The starting design is a 73-residue minibinder set against an S-protein homolog from Maleae, whose sequence here may cover only one domain of the protein.

Target sequence: MSDAVTVVIENYLWDQSGDSPLKVHCKSKDDDLGVHAVPLADSYEFKFHPNIFRTTLFYCSFEWPGQFHHFDIYDQGRDGGCVLDESVCLWRIQVNGPCRFNGYTGSYDLLYAWKD

Starting design: QRYLDRPLTLDDLDELMRAEPPAGMREFIERLQAAARATGDPNAPAPVDDSPAAQRVYRVLQREYAFLLRRRQ

The binder sits mainly on its third helix. Arg56 rests against target Pro39 and Asp42, Val57 against target Trp14, Val60 against target Ala41, and Phe67 against target Phe101 and Tyr108. Binder Arg63 forms a salt bridge with target Glu10 but lies near the like charge of target Arg92. Binder Glu64 pairs with that arginine and hydrogen-bonds to target Tyr12.

Around the start of the second helix, binder Pro22 and Met25 touch target Trp14, Met25 also meets target Tyr12, and the backbone of Ala23 bonds to target Asp15. Binder Arg2 reaches target Glu86 and Leu90. All structures and binding effects described here are computed predictions, and experiments might show otherwise.

## Round 1: V57Y and R63E

With V57Y and R63E together in the third helix, the design is predicted to bind far more tightly than the start and becomes the incumbent, the design to which further mutations are applied. Tyr57 keeps valine's contact with target Trp14 and extends to target Leu40 and Ala41, while binder Val60 now also touches the tryptophan. Glu63 removes a positive charge near target Arg92, but replaces the salt bridge to target Glu10 with a pairing of like charges. Broader nonpolar packing may explain the gain, although the two mutations are not separated here.

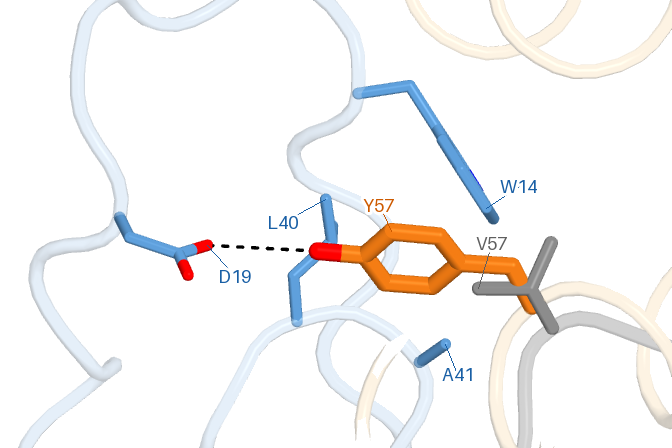
V57Y is shown with the old side chain in gray, the new one in orange, and target Trp14, Asp19, Leu40 and Ala41 in blue. In every panel, a dashed line is a polar contact in that particular model; the discussion ignores those that don't recur across predictions.

## Round 2: A23H

The predicted effect of A23H, in the second helix, is strongly negative, and the incumbent stays. Histidine makes the same backbone hydrogen bond to target Asp15 as alanine, and its ring adds no interaction. The contacts do not explain the loss.

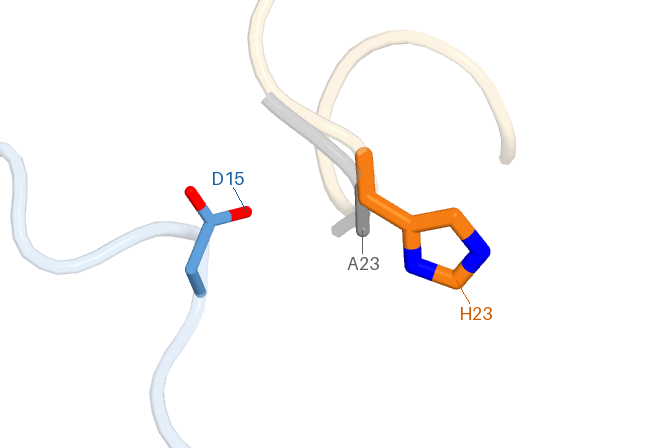
A23H is shown beside target Asp15.

## Round 3: R56F

R56F is expected to reduce affinity sharply and is dropped. In the incumbent, Arg56 lies along target Pro39, Ala41 and Asp42 and hydrogen-bonds to the backbone of target Leu40. The variant cannot be placed reliably on the target. A rigid phenyl ring has no hydrogen-bond donor, which may make it a poor substitute at this partly polar patch.

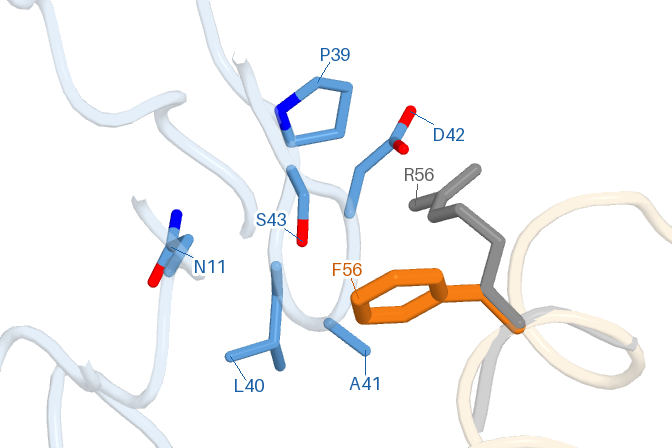
R56F is overlaid on the incumbent's pose near target Pro39, Leu40, Ala41 and Asp42.

## Round 4: A19L

A19L, in the first helix, has a positive predicted effect and is carried forward. Neither alanine nor leucine makes lasting contact with the target. Elsewhere, binder Arg71 gains packing against target Gly106 and a hydrogen bond to its backbone, while binder Val60 loses target Trp14 and binder Glu64 loses its bond to target Tyr12. The benefit seems indirect, perhaps arising from altered packing within the binder.

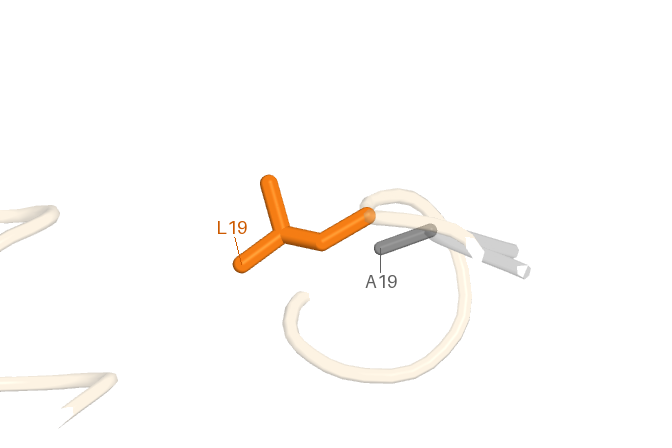
A19L is shown with no target residue near enough to draw.

## Round 5: G24A

The G24A variant is predicted to bind far more weakly, so glycine remains. Binder Gly24, early in the second helix, bonds through its backbone to target Asp15, and with alanine the binding mode becomes uncertain. There may be no room for even a methyl group, or the backbone may need a conformation that glycine adopts more easily.

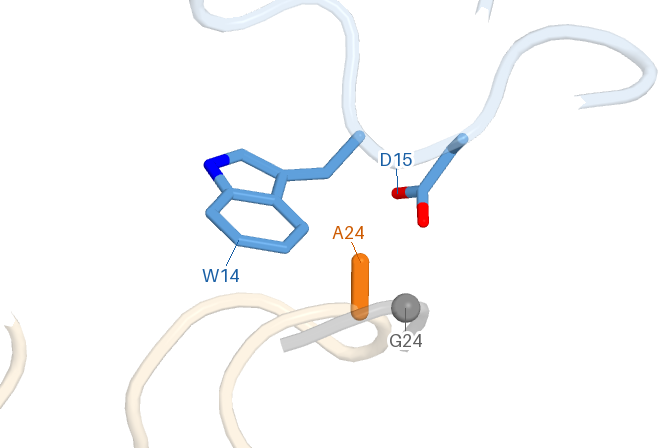
G24A is superimposed on the incumbent's pose beside target Trp14 and Asp15.

## Round 6: A23Y

For A23Y, the predicted effect is strongly negative, and alanine is kept. Binder Ala23 engages target Asp15 through its backbone, whereas the tyrosine variant has no dependable placement. Together with the histidine result, this suggests that bulky rings are poorly tolerated at this end of the helix.

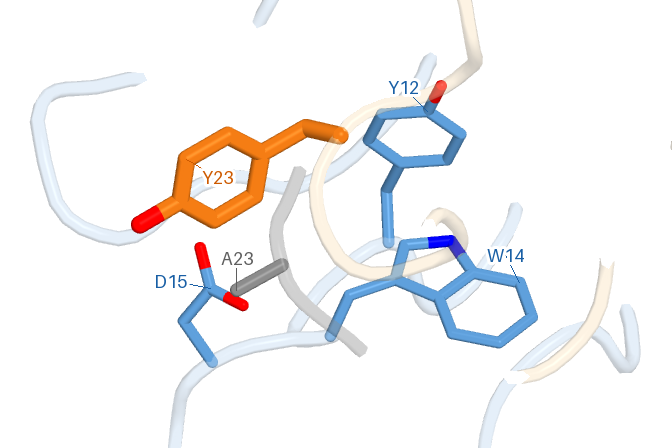
A23Y is laid onto the incumbent's pose with target Tyr12, Trp14 and Asp15.

## Round 7: R56Q

R56Q is expected to reduce affinity greatly, leaving the incumbent unchanged. Binder Arg56 bonds to the backbone of target Leu40 and rests on target Asp42; with glutamine, no well-defined complex emerges. Glutamine can donate hydrogen bonds, so polarity alone appears insufficient. Arginine's reach or its positive charge, both also absent in phenylalanine, may be what matters.

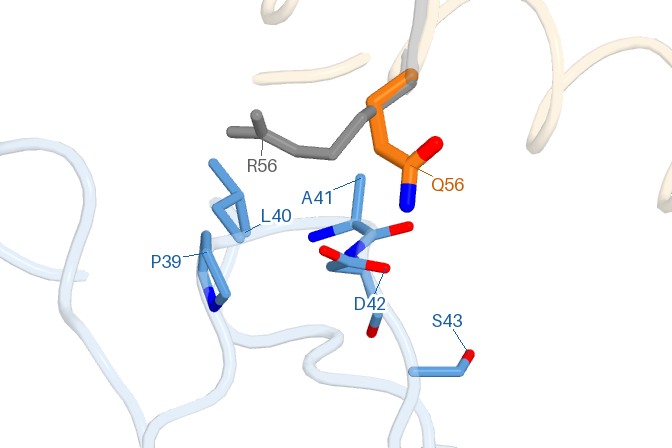
R56Q is overlaid on the incumbent's pose alongside target Pro39 through Ser43.

## Round 8: R2I and G24V

A design combining R2I and G24V is predicted to bind much more weakly, and neither is retained. In the incumbent, Arg2 leans on target Leu90 and the Gly24 backbone bonds to target Asp15. The variant's position is too uncertain for contacts to be read. Since alanine is already unfavorable at position 24, branched valine could account for the loss, but the contribution of R2I is unknown.

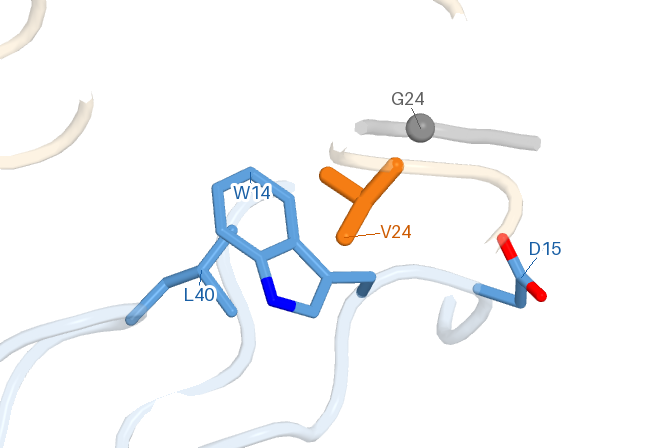
G24V is placed on the incumbent's pose near target Trp14, Asp15 and Leu40.

## Round 9: F67D and R71Q

The joint predicted effect of F67D and R71Q is strongly negative, and the pair is discarded. Binder Phe67 had packed against target Phe101 and Tyr108, and binder Arg71 against the target loop from Thr105 to Ser107. Asp67 only grazes target Gly106 and Ser107, and Gln71 only the latter. The binder shifts, losing the bond from its Gly24 to target Asp15 while regaining contacts with target Trp14 and Tyr12. A short, charged aspartate probably suits the aromatic patch poorly, though this round does not isolate it.

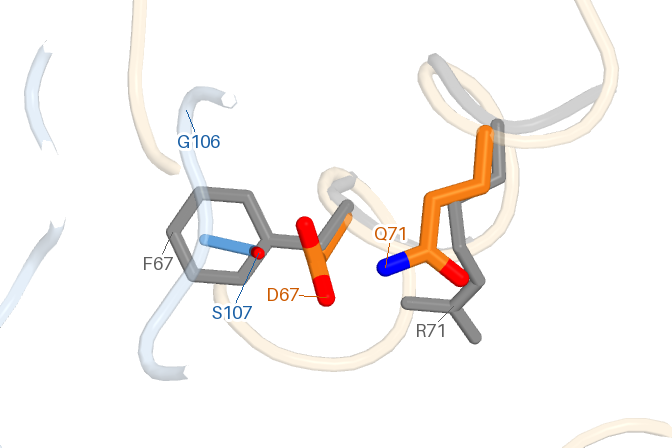
F67D and R71Q appear near target Gly106 and Ser107, with the old binder laid onto the new pose.

## Round 10: F67Y

F67Y is expected to reduce affinity and is not adopted. Tyrosine still meets target Phe101 and Tyr108, but binder Arg71 loses its packing and hydrogen bond at target Gly106. Binder Val60 and Glu64 regain target Trp14 and Tyr12, respectively. The added hydroxyl finds no hydrogen-bond partner on the target and may be costly to bury.

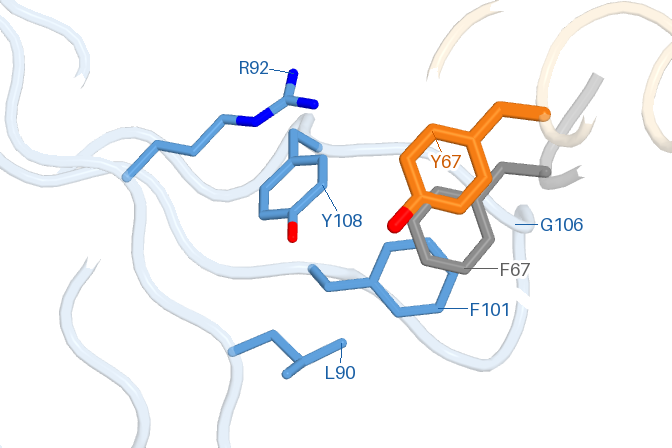
F67Y is shown among target Leu90, Arg92, Phe101, Gly106 and Tyr108.

## Round 11: Y57K

With Y57K, the design is predicted to bind more weakly, so tyrosine stays. In the incumbent, Tyr57 covers target Trp14, Leu40 and Ala41 and hydrogen-bonds to target Asp19. Lysine keeps the tryptophan and leucine contacts and forms a salt bridge with the aspartate, but gives up the alanine. Binder Arg71 also loses packing against target Gly106 and Ser107. The new charge pair apparently does not make up for the ring's broader surface.

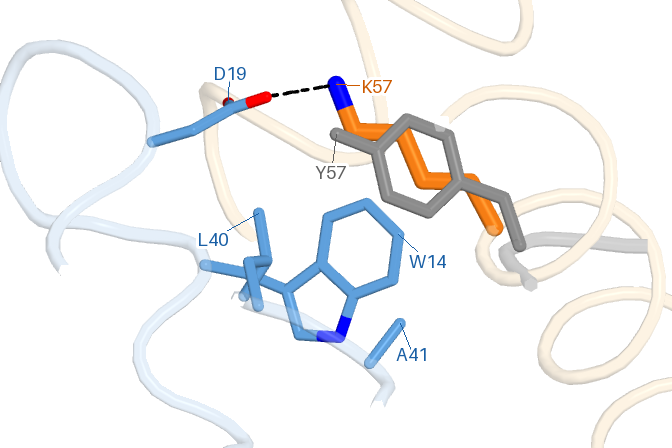
Y57K is shown with target Trp14, Asp19, Leu40 and Ala41.

## Round 12: M25N

M25N has a large negative predicted effect and is set aside. Binder Met25, in the second helix, lies against target Tyr12 and Trp14, and the asparagine variant finds no reliable binding position. A short polar amide is probably unable to cover these rings as the flexible, nonpolar methionine does.

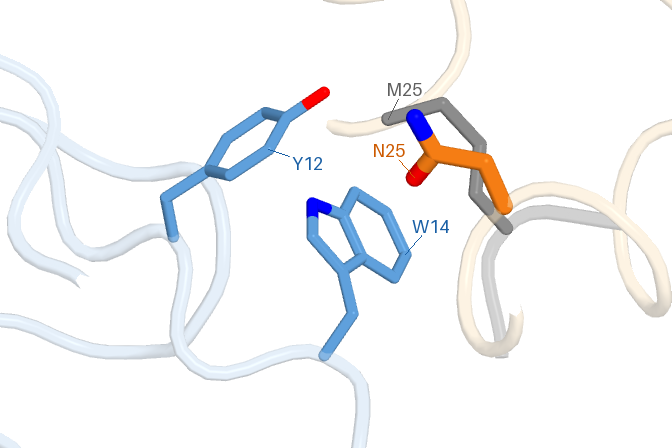
M25N is superimposed on the incumbent's pose next to target Tyr12 and Trp14.

## Round 13: E64N

E64N is expected to reduce affinity substantially, and the incumbent stands. The salt bridge from binder Glu64 to target Arg92 disappears, and asparagine makes no consistent contact in its place. The binder moves, and its Gly24 and Arg71 lose their bonds to target Asp15 and Gly106, respectively. The charge pair may therefore help position the whole binder.

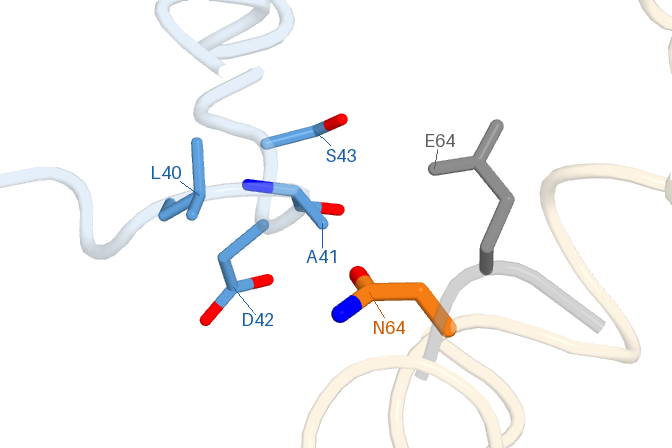
E64N appears near target Leu40 through Ser43, with the old binder overlaid on the new pose.

## Round 14: R2Y and Y57W

Together, R2Y and Y57W give a design predicted to bind far more weakly, and both are dropped. They replace the binder residues that touch target Leu90 and the target patch around Trp14, and the resulting complex is poorly defined. Tryptophan may be too large for position 57 or unable to reproduce tyrosine's bond to target Asp19, but either mutation could be responsible.

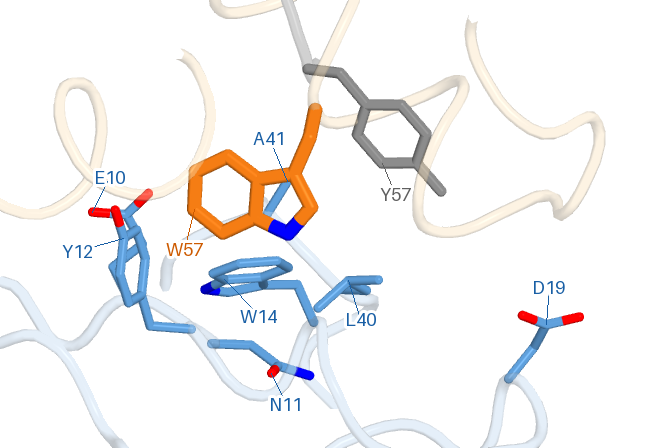
Y57W is shown with target residues including Tyr12, Trp14, Asp19, Leu40 and Ala41.

## Round 15: F67R

The predicted effect of F67R is negative, and it is not kept. Arginine still touches target Tyr108 but loses target Phe101 and brings a positive charge close to target Arg92. Binder Arg2 also leaves target Leu90, and binder Arg71 loses its bond to target Gly106. Reduced packing and charge repulsion are both plausible causes.

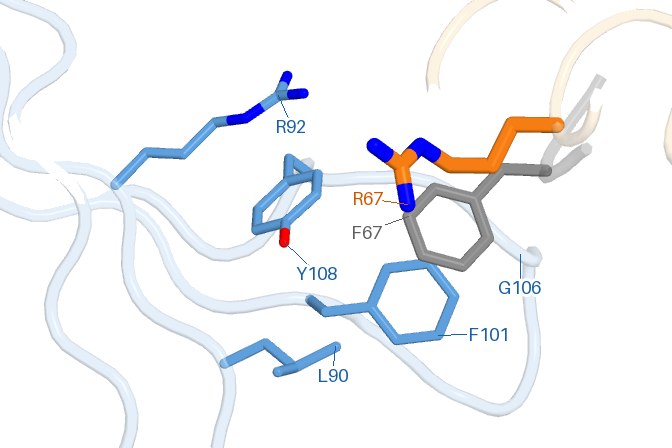
F67R is shown amid target Leu90, Arg92, Phe101, Gly106 and Tyr108.

## Round 16: R71Q

On its own, R71Q is expected to reduce affinity sharply, so arginine remains. Near the end of the third helix, Arg71 lies along target Thr105 to Ser107 and bonds to the backbone of target Gly106, whereas the shorter, neutral glutamine holds no stable contact. Binder Gly24 also trades its bond to target Asp15 for one to the backbone of target Trp14. This mutation suffices for a large loss, so the result of round 9 cannot be assigned simply to F67D.

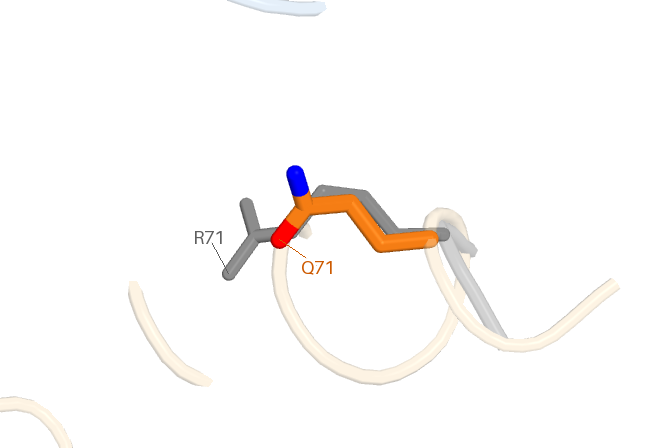
R71Q is shown with the old binder laid onto the new pose and no target residue within drawing range.

## Round 17: E64V

The E64V variant is predicted to bind much more weakly and is discarded. Valine cannot form the salt bridge to target Arg92 and finds no lasting partner. The binder again shifts, with its Arg71 leaving target Gly106. Polar and nonpolar replacements thus fare alike, which points to glutamate's charge and reach as the useful features.

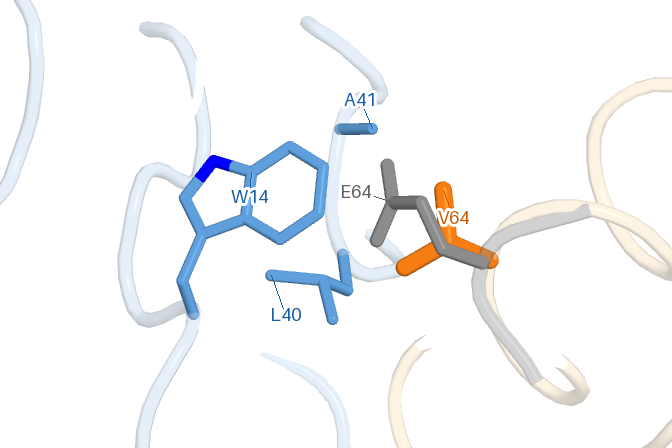
E64V appears with target Trp14, Leu40 and Ala41, the old binder superimposed on the new pose.

## Round 18: Y57L

For Y57L, the predicted effect is strongly negative, and the incumbent is retained. Binder Tyr57 combines packing against target Trp14, Leu40 and Ala41 with a bond to target Asp19, while the leucine variant cannot be positioned with confidence. Given the milder loss with lysine, this site seems to favor a long side chain with a nonpolar body and a polar tip.

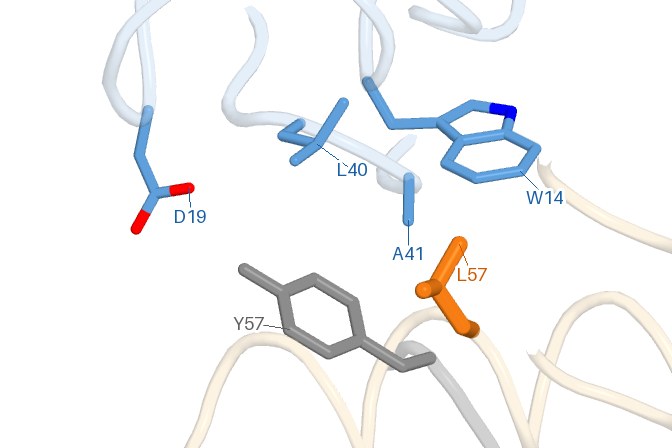
Y57L is shown facing target Trp14, Asp19, Leu40 and Ala41.

## Round 19: F67M

F67M is expected to enhance affinity and joins the incumbent. Methionine preserves the packing against target Phe101 and Tyr108. Binder Glu63 now touches and hydrogen-bonds to that tyrosine, and binder Val60 regains target Trp14, although binder Arg71 loses target Gly106 and Ser107. A flexible nonpolar chain may let the helix settle differently, without the polar groups introduced by the other replacements here.

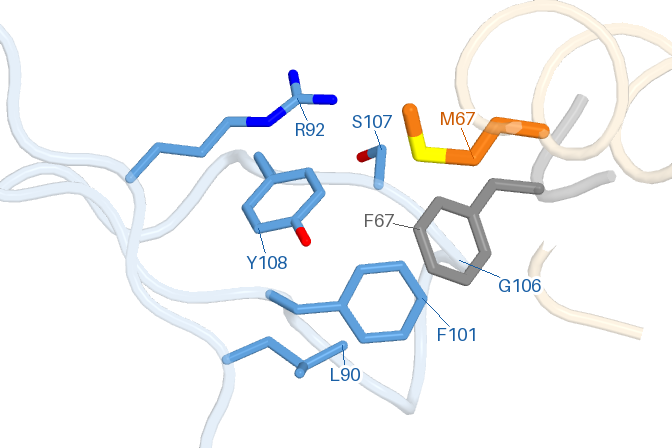
F67M is shown with target Leu90, Arg92, Phe101 and Gly106 through Tyr108.

## Final design

The best design overall carries A19L, V57Y, R63E and F67M. It is predicted to bind far more tightly than the start, and its interface is modelled with confidence.

Final sequence: QRYLDRPLTLDDLDELMRLEPPAGMREFIERLQAAARATGDPNAPAPVDDSPAAQRYYRVLQEEYAMLLRRRQ

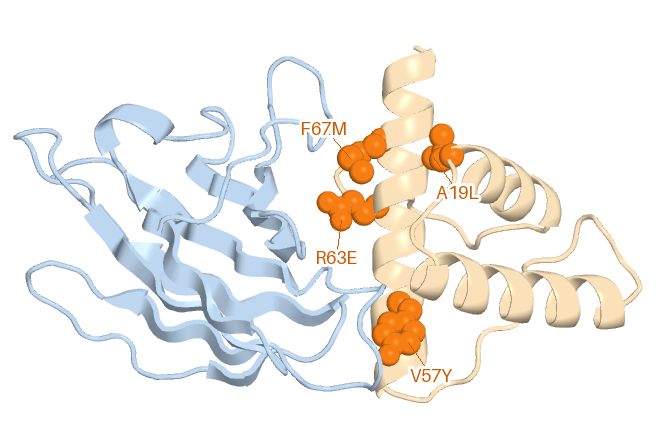
The final complex shows the target in pale blue and the binder in pale orange, with side chains that differ from the start as orange spheres.

The predictions favor a binder that covers two aromatic patches on this target. Around target Tyr12 and Trp14, they favor methionine at binder position 25 and tyrosine at 57, supported by binder Pro22 and Val60. At target Phe101 and Tyr108, they favor a nonpolar residue at binder position 67, with methionine ahead of phenylalanine.

Polar contacts appear to hold this arrangement in place: binder Arg56 bonds to the backbone of target Leu40, binder Glu64 pairs with target Arg92, and the small binder residues Ala23 and Gly24 present their backbones to target Asp15. Binder Glu63 ends up engaging target Arg92 and Tyr108, though it remains near target Glu10 and is never tested alone. Binder Leu19 and Arg71 are also favored, despite having no steady target contact in the final model.

On the binder, the predictions argue against bulky rings at 23, an added side chain at 24, a short polar residue at 25, loss of charge at 56, 64 or 71, leucine or lysine at 57, and a hydroxyl or charge at 67.